Target, a Nudix hydrolase domain-containing protein from Fusobacteriota: MKLLDIPSLKFLKVGVDSDPLNNNNLEYLEKQNAISALIVNYAGDKVLFVNQYRAGVHNYIYEVPAGLIDEGEEPIHALEREVREETGYRREDYDIIYDSNTGFLVSPGYTTEKIYVYIIKLKSDDIVPLELDLDETENLYTRWIDIRDAGKLTLDMKTIFSLHIYANIIR

Starting design, an 80-residue minibinder: SKFAKMTDEELDNELNKLKHEFFSRFGNPARTNYTKKSKALAAKVDSLEYLLWSDLLSDDEKRDLAVEIADFMEDALENN

The two are predicted to dock like this:
Amino acid sequence: MKLLDIPSLKFLKVGVDSDPLNNNNLEYLEKQNAISALIVNYAGDKVLFVNQYRAGVHNYIYEVPAGLIDEGEEPIHALEREVREETGYRREDYDIIYDSNTGFLVSPGYTTEKIYVYIIKLKSDDIVPLELDLDETENLYTRWIDIRDAGKLTLDMKTIFSLHIYANIIR
Amino acid sequence: SKFAKMTDEELDNELNKLKHEFFSRFGNPARTNYTKKSKALAAKVDSLEYLLWSDLLSDDEKRDLAVEIADFMEDALENN
């Protein structure tokens, strides 16, 4: 049996796999893949974070905008949709300056999830974004953070990783 | 201030709630009611939090600053 039927879970799907060498049961979470976007302003001195509650830490954290890739959706289209929904910036407002292509494994010891990492840079600091288009279950706000402080605000791995990629790009 | 009487955990929780409402209202230039005052209010909190995040303050001074930030945000939310 690959996926367990747990009626009380609405969003998490638990699977069991077999170690090919010893047939031990290996438990894991079956998850949709996601995108994340480090958004850098035109001047290059600020990044756009979202802040939201995360059950895994029982608290609000700062992180890069991120979202699940819909069934049949390409990662690039999920990027455009999620950036528009969570930040109000449209595809014409920015250039993509980093694309992970194949994505990164989040935690392969317990989940199938990959995150396709993007870094995007606004074409101008005078752009006024559209109003956010959040789902009713999403309670987040955006905040421009000085890049010198961004790494102090969070332990979120995809966010810290994106900041390091950006630092390498601008060297 | 009511925030000064809270435990550290209570204050942290209240700050998170206040920041969510504050930055949703004053930190988003896309909102139809965004004004020069909204920008100034958000910039003030940014300046105070930059100091809070620094290594310049003792733990007691950081707590006093956090209380000041909470009072500021609550007043701004009450008075638009």
């Amino acid at each position: 049996m690959k996926l367990l039927d747990i009626p009380s879970l609405k969003f998490l799907k638990v699977g069991v796999d077999s170690d090919p060498l010893n047939n031990n049961n290996l438990e894991y979470l079956e998850k949709q893949n996601a995108i994340s976007a480090l958004i850098v302003n035109y001047a290059g001195d600020k990044v756009l974070f979202v802040n939201q509650y995360r059950a895994g830490v029982h608290n609000y954290i700062y992180e890069v905008p991120a979202g699940l890739i819909d069934e049949g959706e390409e990662p690039i289209h999920a990027l455009e949709r999620e950036v528009r929904e969570e930040t109000g910036y449209r595809r014409e407002d920015y250039d993509i300056i980093y694309d992970s292509n194949t994505g990164f494994l989040v935690s392969p010891g317990y989940t199938t999830e990959k995150i396709y990492v993007y870094i995007i840079k606004l074409k101008s600091d005078d752009i006024v974004p559209l109003e956010l288009d959040l789902d009713e279950t999403e309670n987040l706000y955006t905040r421009w953070i000085d890049i010198r402080d961004a790494g102090k605000l969070t332990l979120d791995m995809k966010t810290i990783f994106s900041l390091h990629i950006y630092a390498n790009i601008i060297r | 201030s009511k925030f000064a009487k809270m435990t550290d955990e209570e204050l942290d929780n209240e700050l998170n709630k206040l920041k969510h409402e504050f930055f949703s209202r004053f930190g988003n230039p896309a909102r139809t009611n965004y004004t020069k005052k909204s920008k100034a209010l958000a910039a003030k909190v940014d300046s105070l939090e930059y100091l809070l995040w620094s290594d310049l303050l003792s733990d007691d001074e950081k707590r006093d600053l956090a209380v000041e930030i909470a009072d500021f945000m609550e007043d701004a939310l009450e008075n638009n």

The site centred on a target strand bearing Tyr141 and Arg143, flanked by an Asn59/Tyr60 patch and a helix presenting Asp149 and Leu153. The binder met it with two helices and their connecting loop. All structures and binding effects here were computed, and experiments might show otherwise. Each variant was made from, and compared with, the baseline, meaning the best design so far. All swaps were in the binder.

Asn13→Phe/Ser24→Lys changed two first-helix residues: Asn13 had no steady partner, and Ser24 grazed target Leu140 and Tyr141. Per the model, the pair probably enhanced recognition, and it became the baseline. Phe13 lay against target Tyr53, Asn59 and Tyr60, while Lys24 hydrogen-bonded to target Asn139 and rested on Tyr141. The larger side chains plausibly bridged gaps, though neither was tested alone.

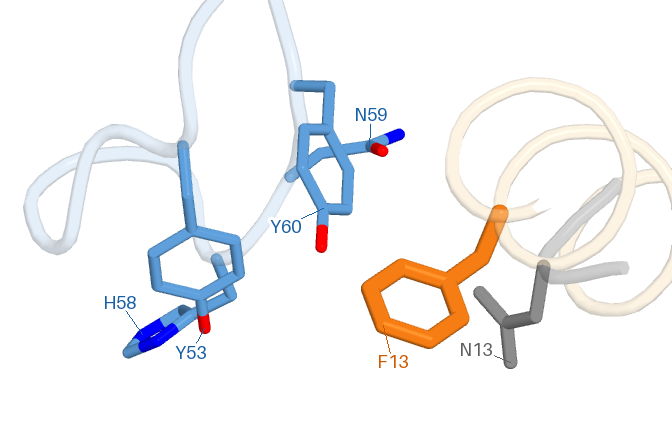
Asn13→Phe beside target Tyr53, Asn59 and Tyr60, with the old side chain gray, the new one orange and target residues blue. Here and below, any dashes link polar atoms that lie close in one sampled model; some don't hold up in repeat predictions, and the text doesn't count them.

Asn16→Tyr/Lys17→Glu replaced two residues resting on target Tyr60, with Asn16 also hydrogen-bonded to target Asn59. Of the two designs, the better predicted binder was by far the baseline. The variant could not be placed with confidence, so crowding by the tyrosine or harm from the charge reversal remained conjecture.

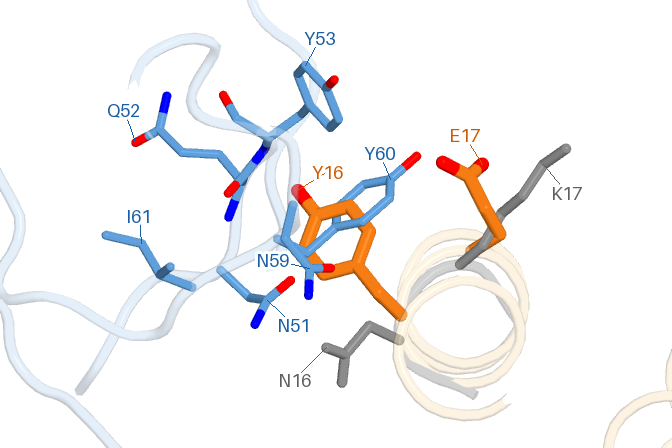
Asn16→Tyr/Lys17→Glu, laid onto the baseline's pose near target Asn59 and Tyr60.

Phe23→Ser exchanged a first-helix ring that lay against target Tyr141 and Arg143. The model made this likely a poorer binder than the baseline. Ser23 kept only the Tyr141 contact, presumably because a small hydroxyl side chain could not cover both a ring and an arginine's long stem.

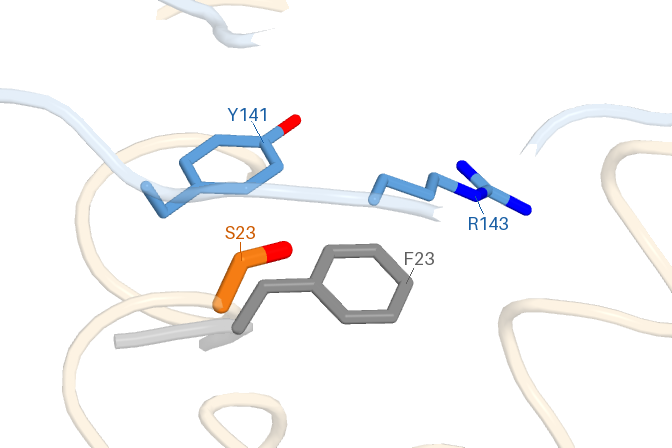
Phe23→Ser beside target Tyr141 and Arg143.

Asp12→Pro altered a first-helix residue hydrogen-bonded to target Asn59. The computed interface was about equal to the baseline's, and the swap was not kept. Pro12 had no steady partner, suggesting that the bond mattered little and that this spot tolerated proline, usually a helix breaker.

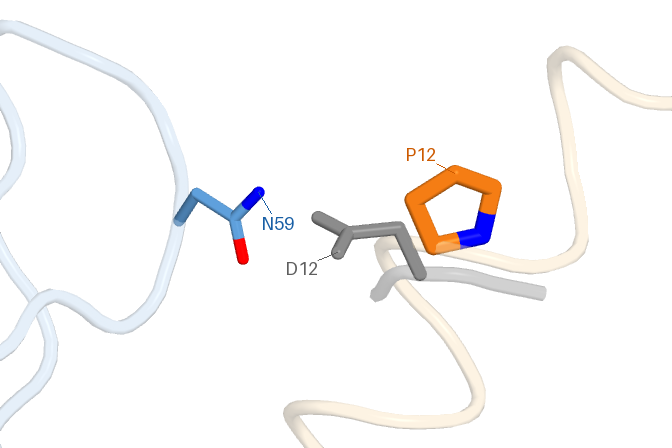
Asp12→Pro near target Asn59.

Glu49→Ser/Trp53→Tyr lay in the second helix, where Glu49 formed a salt bridge with target Arg143 and Trp53 covered target Asp149 and Leu153. Relative to the baseline, predicted binding deteriorated. Ser49 made no lasting contact, and the new tyrosine retained only Leu153. The lost ion pair, the smaller ring or both could have been responsible.

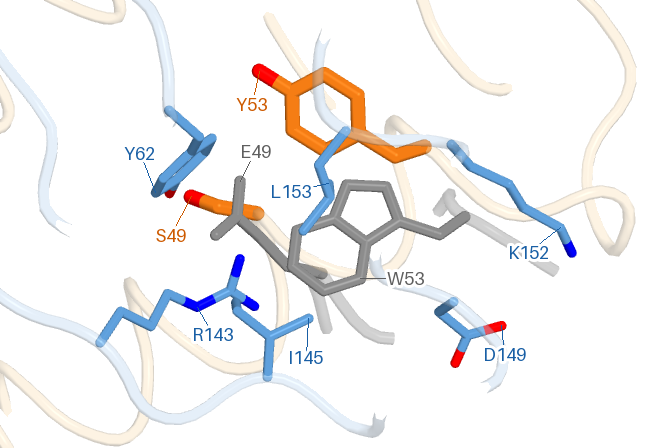
Glu49→Ser/Trp53→Tyr with target Arg143, Asp149 and Leu153.

Phe13→Tyr/Lys24→Leu changed the ring lying on target Tyr53, Asn59 and Tyr60, and the lysine meeting target Asn139 and Tyr141. The model judged the pair inconsequential, and the baseline stood. Tyr13 touched only target Asn59, while Leu24 leaned on target Glu138 and Tyr141. New packing may have offset the losses, or both positions may simply have been permissive.

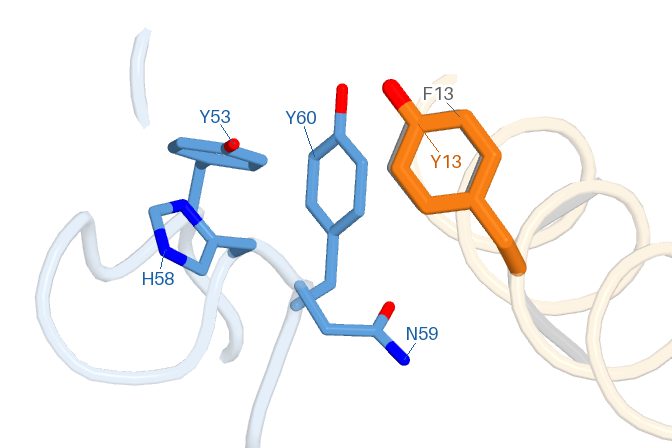
Phe13→Tyr beside target Tyr53, Asn59 and Tyr60.

Glu49→Asp/Trp53→Ser shortened the acid paired with target Arg143 and replaced the indole over target Asp149 and Leu153. The pair was predicted to impair recognition. Asp49 preserved the salt bridge, whereas Ser53 only brushed target Lys152 and Leu153, making the missing indole the likelier cause without isolating it.

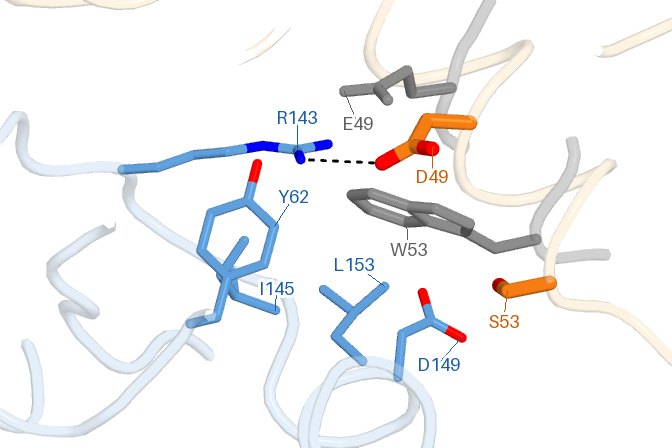
Glu49→Asp/Trp53→Ser with target Arg143, Asp149 and Leu153.

Lys19→His/Tyr50→Leu involved both helices. Lys19 sat near the like charge of target Arg143, while Tyr50 lay on target Asp146 and Asp149 and hydrogen-bonded to the former's backbone. Between variant and baseline, the baseline was expected to bind far better. His19 hydrogen-bonded to target Tyr62, Tyr141 and Arg143, but Leu50 scarcely reached Asp149. A short hydrocarbon probably suited that acidic patch poorly, although the histidine could not be cleared of blame.

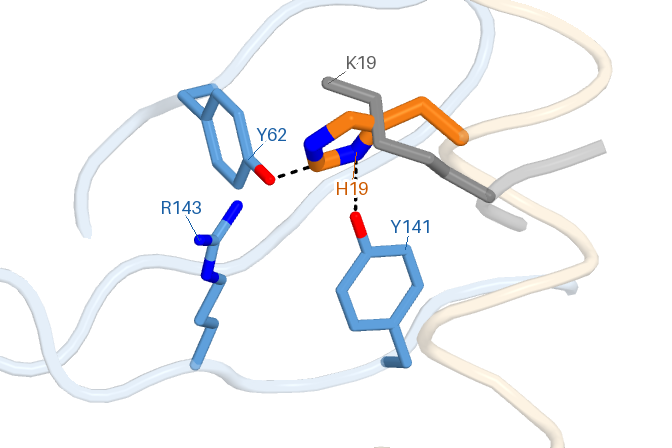
Lys19→His among target Tyr62, Tyr141 and Arg143.

Trp53→Tyr, on its own, changed the ring spanning target Asp149 and Leu153. As modelled, it was likely a weaker binder than the baseline. The tyrosine held only Leu153, suggesting that this position needed the breadth of an indole and that aromatic character alone was insufficient.

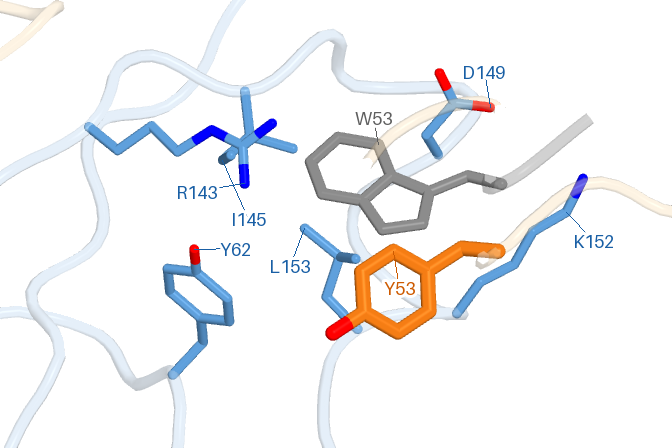
Trp53→Tyr near target Asp149, Lys152 and Leu153.

His20→Ile/Ala30→Arg paired a first-helix swap with one in the loop. His20 nestled among target Tyr60, Asn139, Leu140 and Tyr141, hydrogen-bonding to Asn139, while Ala30 touched target Glu131 and Leu132. The computed interface was far worse than the baseline's. No reliable arrangement of the complex emerged, so contacts could not show whether lost hydrogen bonds or added bulk mattered more.

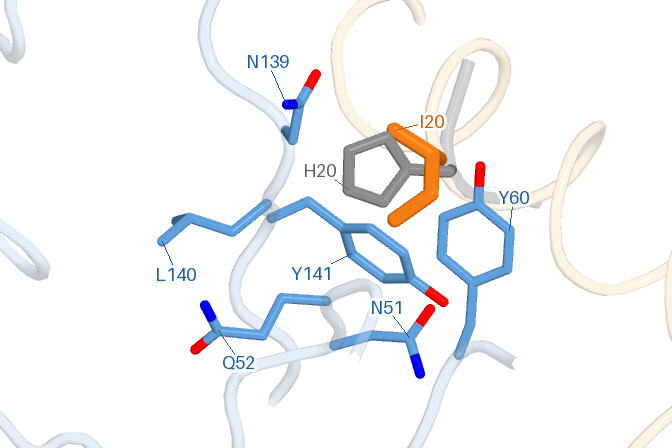
His20→Ile with target Tyr60, Asn139, Leu140 and Tyr141.

Thr32→Phe/Trp53→Glu replaced a loop residue without a steady partner and the indole on target Asp149 and Leu153. Modelled binding fell sharply from the baseline. Phe32 merely grazed target Glu131, and Glu53 held no stable contact. An acid here probably both forfeited packing and met repulsion from target Asp149.

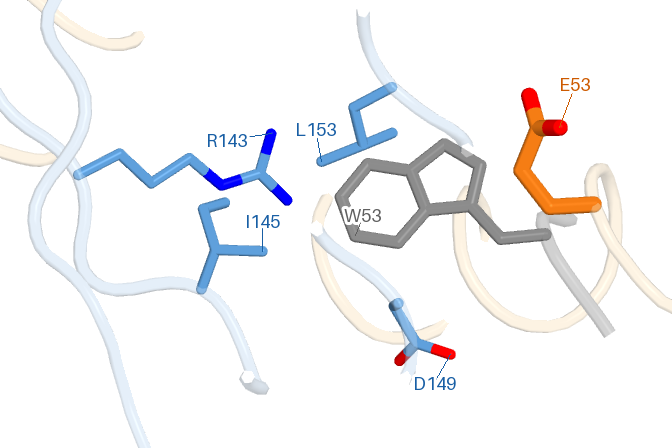
Trp53→Glu near target Asp149 and Leu153.

Lys17→Leu/His20→Val changed two neighbours of target Tyr60, including the histidine bonded to target Asn139. The model's verdict was detrimental. Leu17 still rested on Tyr60, and Val20 touched target Tyr60, Asn139 and Tyr141, but without hydrogen bonds. Together with the isoleucine variant, this hinted that position 20 needed polar groups, though neither swap was made alone.

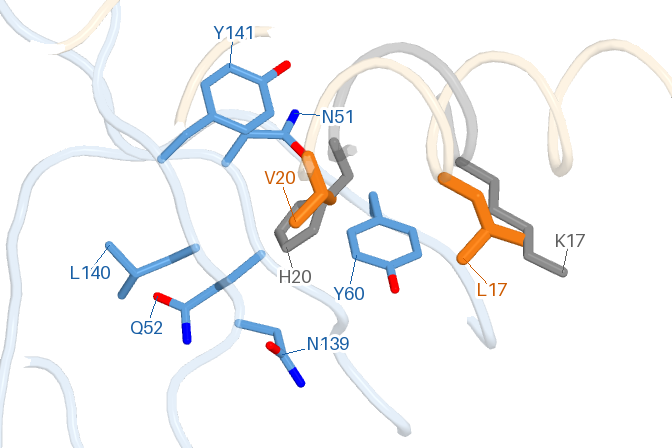
Lys17→Leu/His20→Val beside target Tyr60, Asn139 and Tyr141.

Lys19→Glu reversed the positive charge lying near target Arg143. According to the model, it probably strengthened recognition, and it joined the baseline. Glu19 formed a salt bridge with Arg143 and lay against target Tyr62, hydrogen-bonding to it. Turning repulsion into attraction was the likely benefit. Binder Trp53 meanwhile slipped off target Asp149, so that contact alone seemed not to explain the indole's value.

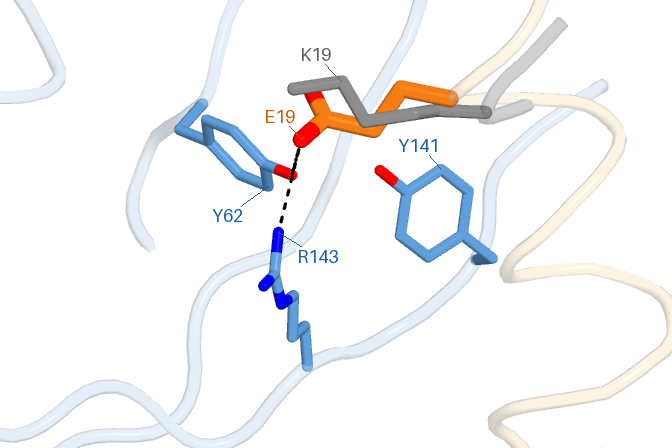
Lys19→Glu among target Tyr62, Tyr141 and Arg143.

Ser38→Glu/Tyr50→Lys changed a second-helix serine with no steady contact and the ring on target Asp146 and Asp149. The better predicted binder was the variant, which became the baseline. Glu38 remained unengaged, while Lys50 formed salt bridges with both aspartates. Charge complementarity, which leucine had not offered, was the likeliest reason, though an indirect role for Glu38 was possible.

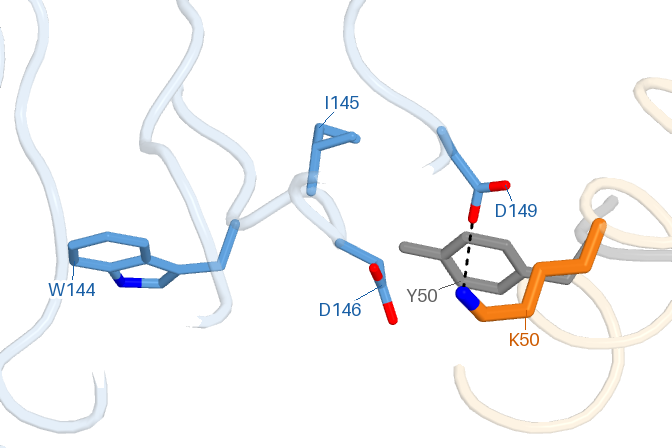
Tyr50→Lys beside target Asp146 and Asp149.

Glu19→Ile/Trp53→Tyr replaced the acid engaging target Tyr62 and Arg143 and the indole on target Asp149 and Leu153. The prediction was for a poorer binder than the baseline. Ile19 only skimmed target Tyr62 and Tyr141, and the new tyrosine kept just Leu153. Losing the salt bridge probably hurt, but Trp53→Tyr had already been costly alone.

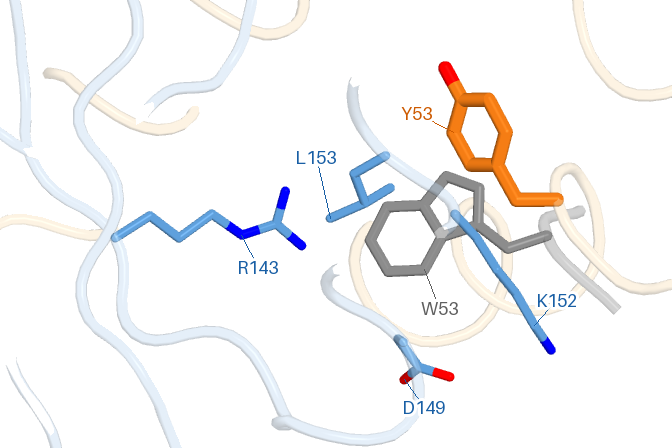
Trp53→Tyr with target Arg143, Asp149 and Leu153.

Leu15→Tyr/Pro29→Asp altered a first-helix residue with no steady partner and a loop proline that brushed target Val128, Pro129, Thr142 and Trp144. The computed interface was likely better than the baseline's, and both swaps were kept. Tyr15 made no lasting contact. Asp29 paired backbone to backbone with target Thr142, lay against Arg143 and Trp144, and hydrogen-bonded to the latter's backbone. Proline lacks an amide hydrogen and restricts the chain, so replacing it plausibly let the loop settle along the strand.

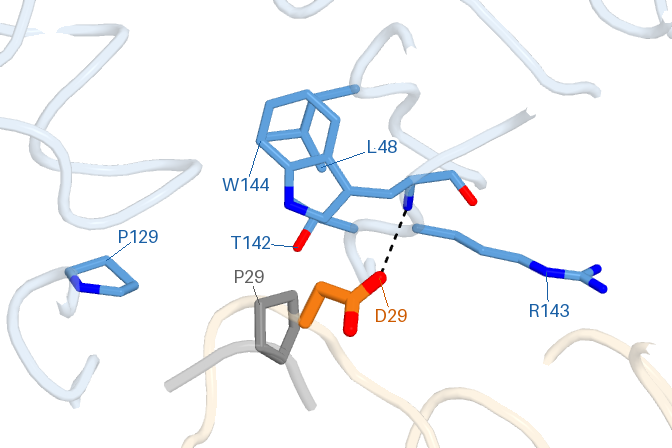
Pro29→Asp beside target Thr142, Arg143 and Trp144.

Phe23→Glu/Asp29→Ser changed the ring on target Tyr141 and Arg143 and the loop residue bonded to target Thr142 and Trp144. Against the baseline, expected binding declined. Glu23 kept both neighbours and added a salt bridge to Arg143, while Ser29 retained the backbone bonds but shifted its packing to Thr142. The contacts did not readily explain the decline; perhaps another ion pair could not replace a nonpolar ring.

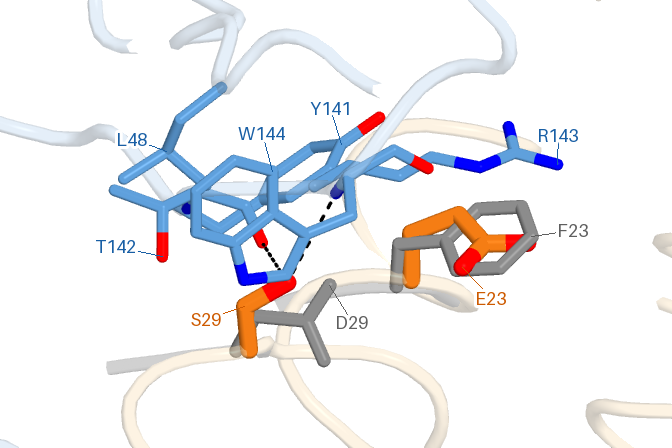
Phe23→Glu/Asp29→Ser along target Tyr141, Thr142, Arg143 and Trp144.

Phe13→Thr/Trp53→Tyr replaced a ring now touching only target Asn59 and the tryptophan that covered target Asp149 and Leu153, its backbone bonded to Lys152. The model found the pair harmful. Thr13 hardly reached Asn59, and the tyrosine again held only Leu153. Reduced packing was the probable cause, with the threonine's share unresolved.

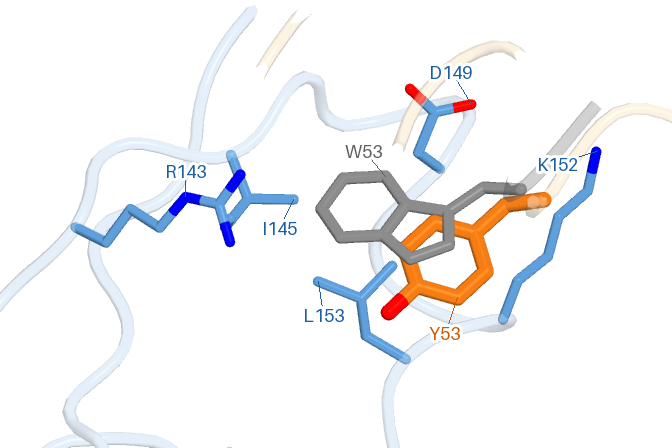
Trp53→Tyr beside target Asp149, Lys152 and Leu153.

The best design overall carried Asn13→Phe/Leu15→Tyr/Lys19→Glu/Ser24→Lys/Pro29→Asp/Ser38→Glu/Tyr50→Lys. It was predicted to bind far better than the start, with a confidently modelled interface.

Its sequence: SKFAKMTDEELDFEYNKLEHEFFKRFGNDARTNYTKKEKALAAKVDSLEKLLWSDLLSDDEKRDLAVEIADFMEDALENN

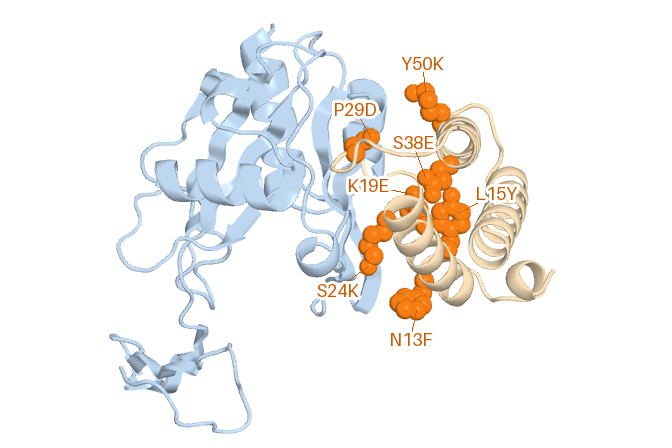
The final complex, with the target pale blue, the binder pale orange and side chains differing from the start as orange spheres.

The predictions favored a binder that matched the target's charges: acids at binder positions 19, 46 and 49 around target Arg143, and lysine at 50 facing target Asp146 and Asp149. They favored broad rings, with binder Phe23 over target Tyr141 and Arg143 and binder Trp53 beside target Leu153. Single swaps supported the choices at 19, 23 and 53 most directly, while 46 was never varied.

On the weaker evidence of paired swaps, they also favored keeping the binder's hydrogen-bonding Asn16 and His20, with an aromatic ring at 13, a side chain longer than serine at 24, and a residue such as aspartate at 29 whose backbone could pair with target Thr142. They argued against lysine at 19, small or acidic replacements at 23 and anything smaller than tryptophan at 53, and more tentatively against a bulky ring at 16, aliphatic side chains at 20 or 50, and proline at 29.